# Mutating a nanobody against a peptide ABC transporter substrate-binding protein

An arginine on a loop between helices marked this site, on a peptide ABC transporter substrate-binding protein from Gammaproteobacteria. All structures and binding effects described here were computed, and none were measured.

Target sequence, possibly one domain of the protein: MRMRESDWKVFKRIRALALERFSQRILDECREICMKQTSSAHERYLELFRLIHERDKLIAAAFDRFSRSSAYMSLRLIRSMNLLTDAEVAELSAEAQEVTDPEG

Starting nanobody: QVQLAETGGGLVQPGGARTLSCAASESILSFSVIGWYRQAPGKPRELVAEIFRYGYTIYGDSLKGRFTISRDNAANTVNLQMNNLAPEDTALYYCNANPAENDDGDDYWGQGTQVTVSS

Modelled complex:
Amino acid sequence: MRMRESDWKVFKRIRALALERFSQRILDECREICMKQTSSAHERYLELFRLIHERDKLIAAAFDRFSRSSAYMSLRLIRSMNLLTDAEVAELSAEAQEVTDPEG
Amino acid sequence: QVQLAETGGGLVQPGGARTLSCAASESILSFSVIGWYRQAPGKPRELVAEIFRYGYTIYGDSLKGRFTISRDNAANTVNLQMNNLAPEDTALYYCNANPAENDDGDDYWGQGTQVTVSS
């Protein structure tokens, strides 16, 4: 199902906000790993490596397909990761909200 | 402007193997994701496999393990290795690509190559 143009304009903006929020969340997780006093430096390096690899898979799935034809799939994933506010979701049409509801 | 051309389709016996190839008119590294979809008669188009610019891959739920997607940078192609083919794999297979910079929101499709698995 192809997203209507009014929803595409909203999606472009809120996707950019979601990507920034997710990136900051990842950076926060990285900082916590780096600051662990109870782990050796080698253990922290390995944990950081694993985190970055796992988070990159989520970025690819949710953000790297950036087209009208993939927008509903991407938006459903973004919503499932709690990266949008209720007000941002409310800017979408009722149809887009229903189709991309992660609980539906 | 971007042109995608699929090759490698044809008739194959059950249990057989086949490799599909997608050639692009631009560098395949200019796409954030490129991959394969298929459509059987009377059915919706479904994801088969895709590969992201940095090498991560995703497969359709029912196809994991039998199909492998890969990139050939020297040939500028994205290839789909299909093994242990069955009649339910009969479909028109399409290449699809999403540009890395895609403000317009358009993706690109090839014309498709038919794979037919005989009974």

Numbering runs sequentially along each chain rather than following an antibody scheme. The arginine, target R65, lay against binder V33 and formed a salt bridge with binder E50. The nanobody's CDR2 covered the helix bearing target K57 and A60, while CDR3 followed target F66 through S69. Every mutation was in the binder, and each variant was compared with its parent, the best design up to that point.

## A100->I + D103->E

In CDR3, A100 had no steady contact, and D103 only grazed target W8 and K12. The variant was a better predicted binder and became the parent.

I100 brushed target F66. E103 made a salt bridge with target K12 and backbone hydrogen bonds to target W8 and K12, although binder D106 lost its salt bridge with target R68. Glutamate's extra reach may have helped, but the two mutations were not separated.

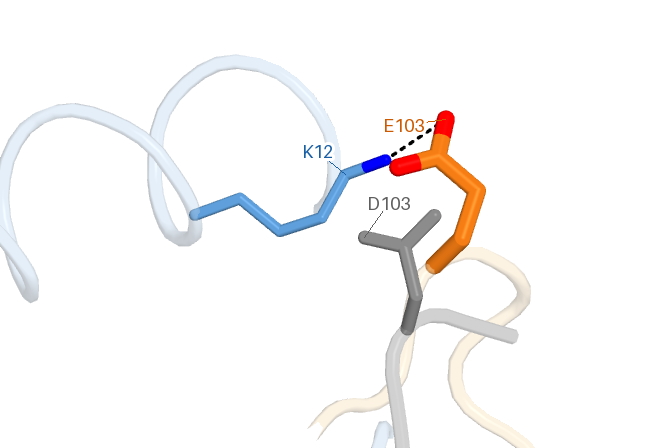
D103->E beside target K12, with the old side chain gray, the new one orange and target residues blue. The close-ups each come from a single predicted structure, whose polar contacts are dashed; the text goes by what most predictions agree on, which may be fewer bonds.

## I100->S

I100 had lightly touched target F66. Serine gave a poorer predicted binder.

S100 held no steady contact, and binder N98 lost its packing against target R65. A larger nonpolar side chain probably supported CDR3 better.

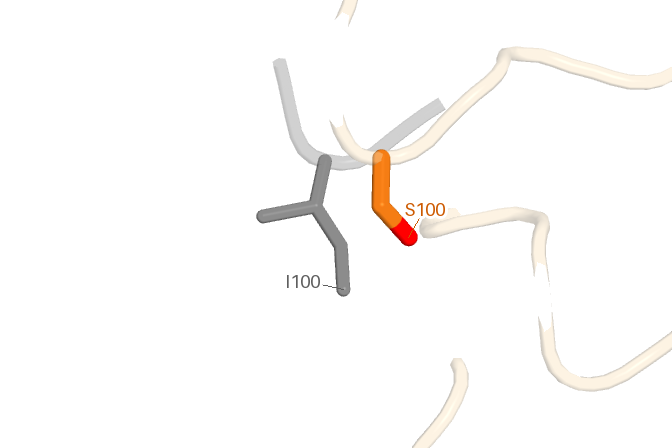
I100->S, with no target residue close enough to draw.

## F52->G + G105->I

F52 in CDR2 had rested on target A60 and D64, and G105 in CDR3 had shared a backbone hydrogen bond with target R68. The result was a far poorer predicted binder.

It could not be placed reliably on the target. Removing the ring or crowding the glycine's position could each have been responsible.

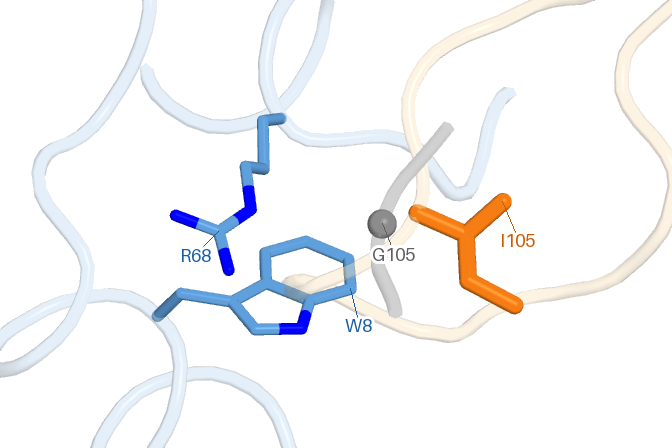
G105->I near target W8 and R68, with the variant laid onto the parent's pose.

## F52->Y + Y56->Q

These CDR2 rings had covered the target helix, F52 at A60 and D64, and Y56 at K57 and A60. This pair made a poorer predicted binder.

Y52 kept both contacts, but Q56 merely skimmed target D56. Losing a broad aromatic face may have contributed, though the added hydroxyl could also have mattered.

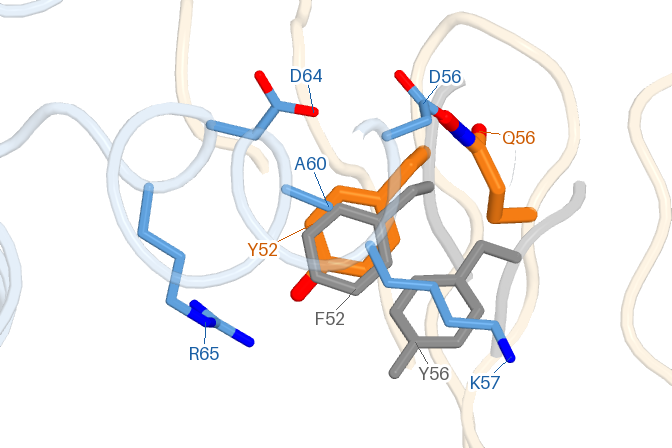
F52->Y + Y56->Q with target D56, K57, A60, D64 and R65.

## S32->G

S32 in CDR1 had leaned on target D64 and hydrogen-bonded to its backbone. Glycine produced a better predicted binder, which was carried forward.

G32 hardly touched target D64, while binder F52 gained packing against target R65. Perhaps the smaller residue let the neighbouring ring settle closer, outweighing the lost hydrogen bond.

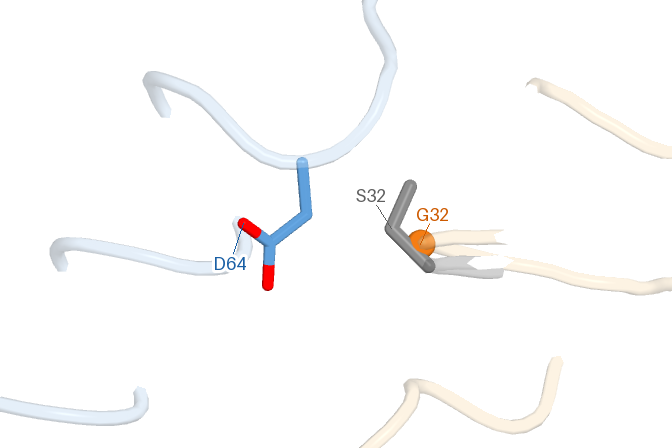
S32->G beside target D64.

## F52->Y + I100->N

F52 had contacted target A60, D64 and R65, and I100 had brushed target F66. The variant was a much poorer predicted binder.

Its placement was uncertain. Both mutations added polar groups to nonpolar positions, a plausible cost that could not be divided between them.

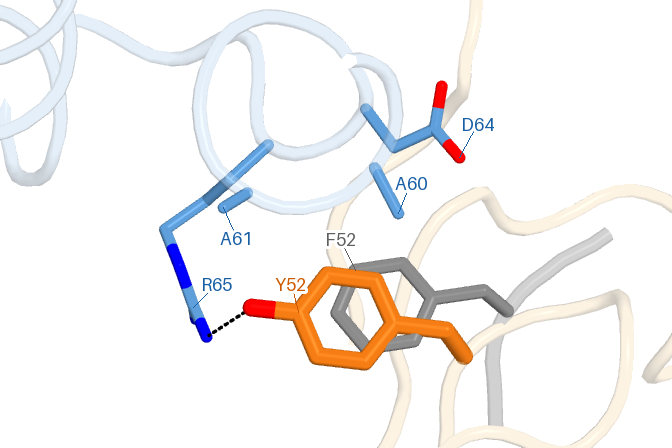
F52->Y with target A60, A61, D64 and R65.

## I58->W + G105->F

I58 in CDR2 had grazed target R65, and G105 had bonded to the backbone of target R68. A far poorer predicted binder resulted.

No dependable binding arrangement emerged. Either large ring might have obstructed the approach. Both replacements of G105 had fared badly, but neither was tested alone.

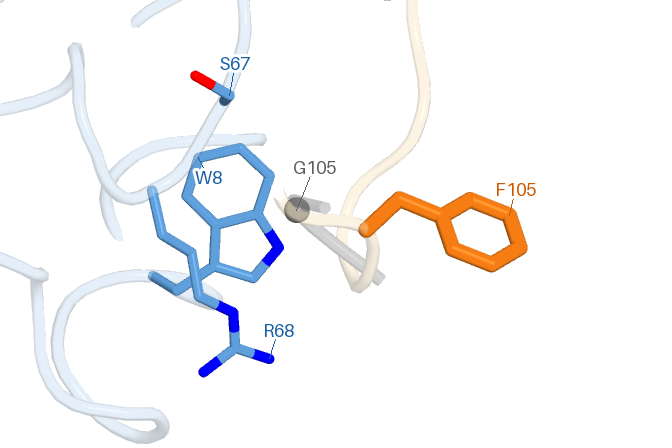
G105->F near target W8, S67 and R68, with the variant laid onto the parent's pose.

## F52->R

F52 had lain across target A60, D64 and R65. Arginine alone made a far poorer predicted binder.

The complex could not be modelled with confidence. Despite the acidic target D64 nearby, a flexible, charged chain was probably a poor substitute for a flat ring beside target R65.

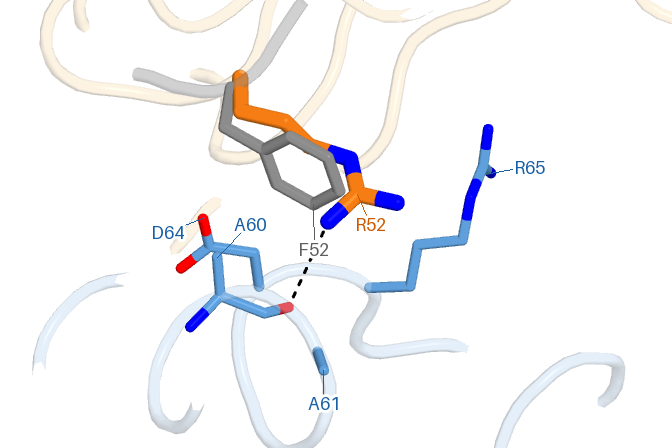
F52->R with target A60, A61, D64 and R65.

## N98->L + N102->V

In CDR3, N98 had touched target R65 and hydrogen-bonded to target S67. N102 had rested against target F66 and bonded to its backbone. Together, the mutations gave a much poorer predicted binder.

The binding mode was unresolved. Neither new side chain can form hydrogen bonds, suggesting that at least one position needed polarity.

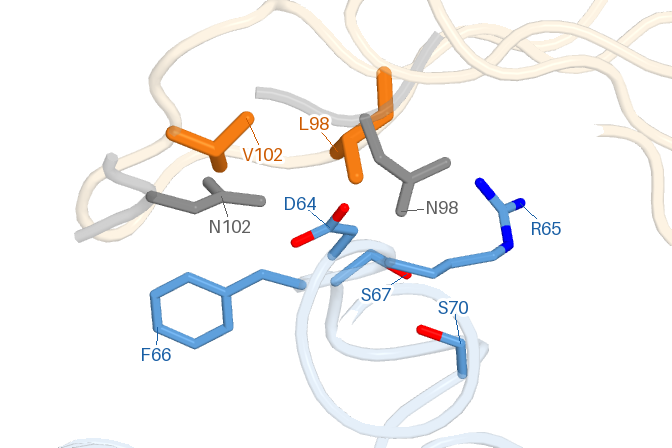
N98->L + N102->V with target D64, R65, F66, S67 and S70.

## Y56->E + E103->W

Y56 had covered target K57 and A60, while E103 had a salt bridge with target K12 and backbone hydrogen bonds to target W8 and K12. This was a far poorer predicted binder.

E56 still touched target K57 but sat near the like-charged target D56. W103 lay against target K12 and F66, keeping a backbone bond to K12 without the salt bridge. Repulsion and the lost charge pair may both have hurt.

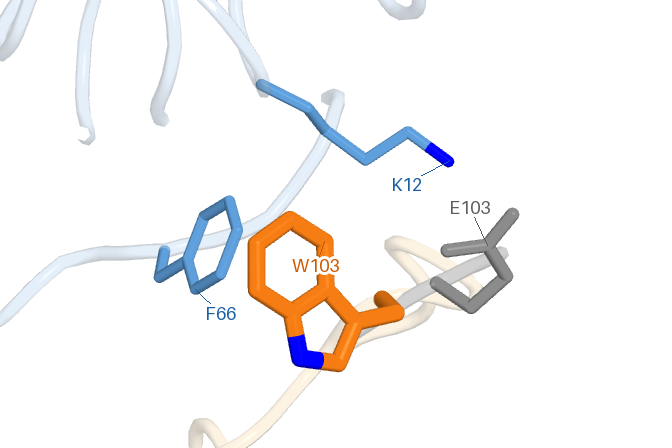
E103->W with target K12 and F66.

## G32->H + F52->M

G32 had scarcely reached target D64, whereas F52 had met target A60, D64 and R65. The combination yielded a much poorer predicted binder.

Its position on the target was unclear. Histidine may have crowded CDR1, or methionine may have fitted less well than the ring.

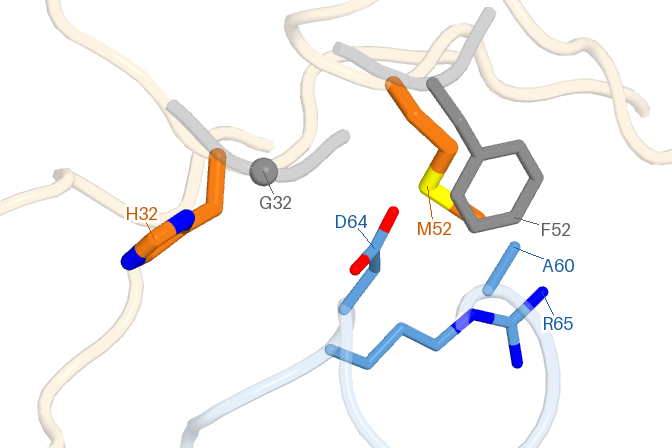
G32->H + F52->M with target A60, D64 and R65.

## E50->D

E50 in CDR2 had formed a salt bridge with target R65. Aspartate made the variant a far poorer predicted binder.

The salt bridge survived, and target R65 gained hydrogen bonds from binder Y37 and N96 but lost its packing with binder F52 and N98. The shorter acid probably drew the arginine out of position: keeping a charge pair need not preserve the fit around it.

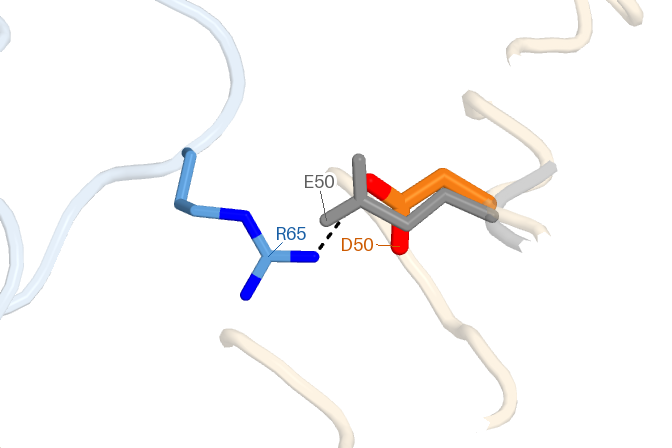
E50->D with target R65.

## F52->R + N102->T

F52 had lain on target A60, D64 and R65, and N102 had touched and hydrogen-bonded to target F66. The outcome was a far poorer predicted binder.

No trustworthy complex was obtained. Because F52->R had been very costly alone, little could be learned about threonine.

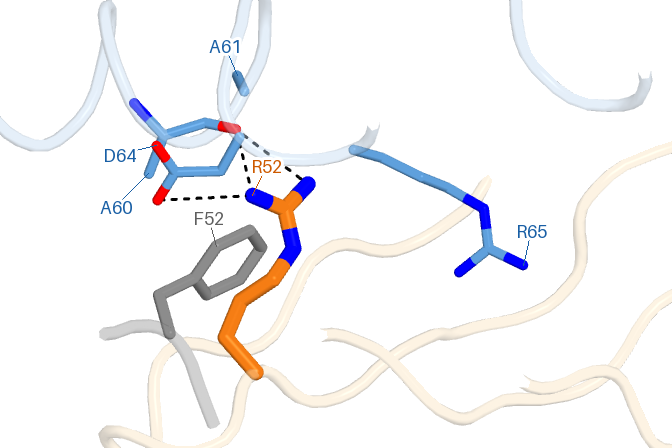
F52->R with target A60, A61, D64 and R65.

## P99->L

P99 in CDR3 had made only light contact with target F66. With leucine, the design was a poorer predicted binder.

L99 touched target F66 just as lightly, but binder N98 lost contact with target R65. Proline's rigidity may have held its neighbour in place.

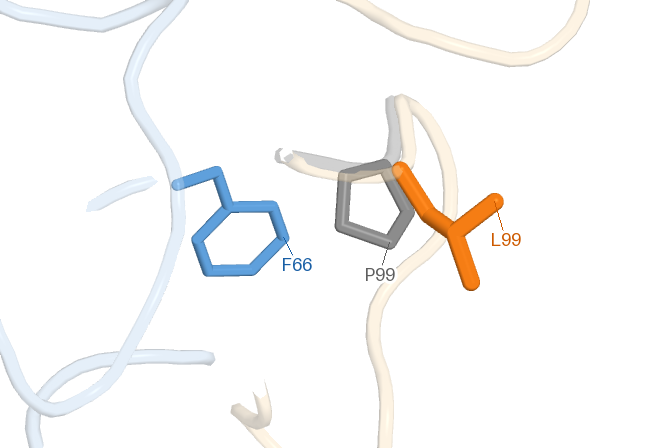
P99->L beside target F66.

## F52->Y

F52 had sat against target A60, D64 and R65. Tyrosine by itself gave a poorer predicted binder.

Y52 retained target A60 and D64 but not R65. Even one added hydroxyl apparently disturbed the fit.

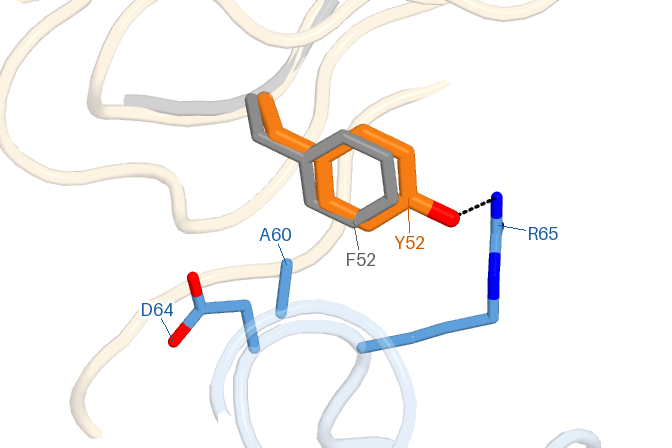
F52->Y with target A60, D64 and R65.

## Y54->R + N102->D

Y54 in CDR2 had grazed target D56, and N102 had rested on target F66 and bonded to its backbone. The variant was a better predicted binder and replaced the parent.

R54 lay along target D56, A60 and D64, forming salt bridges with both aspartates. D102 stayed against target F66 and paired with target K12. Binder Y56 gained a hydrogen bond to target D56, while binder F52 lost contact with target R65 and binder E103 lost its backbone bonds. Complementary charges likely outweighed these losses, although neither mutation was isolated.

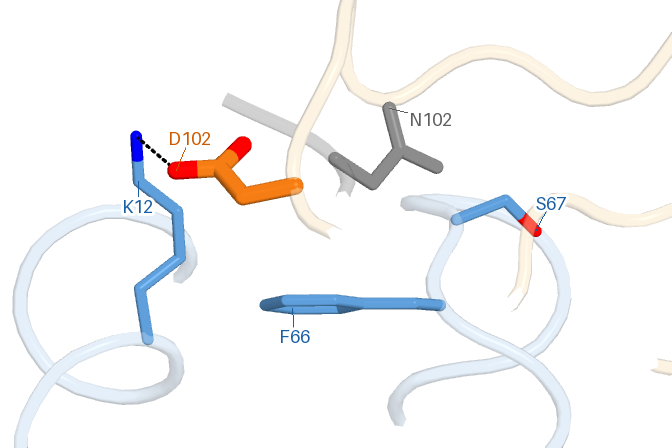
N102->D with target K12, F66 and S67.

## The resulting design

The best design carried S32->G + Y54->R + A100->I + N102->D + D103->E. It was a far better predicted binder than the start, with a confidently modelled interface.

Final nanobody: QVQLAETGGGLVQPGGARTLSCAASESILSFGVIGWYRQAPGKPRELVAEIFRRGYTIYGDSLKGRFTISRDNAANTVNLQMNNLAPEDTALYYCNANPIEDEDGDDYWGQGTQVTVSS

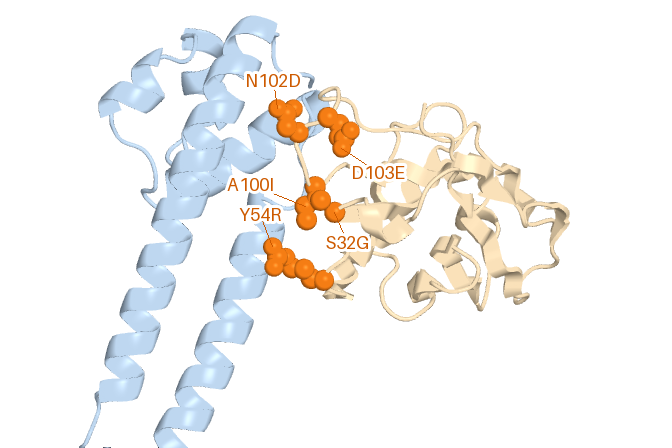
The whole final complex, with the target pale blue, the binder pale orange and side chains differing from the start as orange spheres.

## What the target wants from a binder

The predictions favored a full-length glutamate at binder position 50 to hold target R65, and phenylalanine at 52 over target A60 and D64. Single mutations supported both choices, as well as glycine over serine at 32, proline over leucine at 99 and isoleucine over serine at 100.

Less certainly, since the evidence came from paired mutations, they favored arginine at binder position 54 between target D56 and D64, tyrosine at 56 on the helix, and acids at 102 and 103 near target K12. Polar N98 beside target S67 and a small G105 against the backbone of target R68 also appeared worth keeping.

The changes to avoid were shortening E50 and replacing F52, and probably also placing an acid beside target D56, making 98 and 102 both nonpolar, or adding bulk at 105.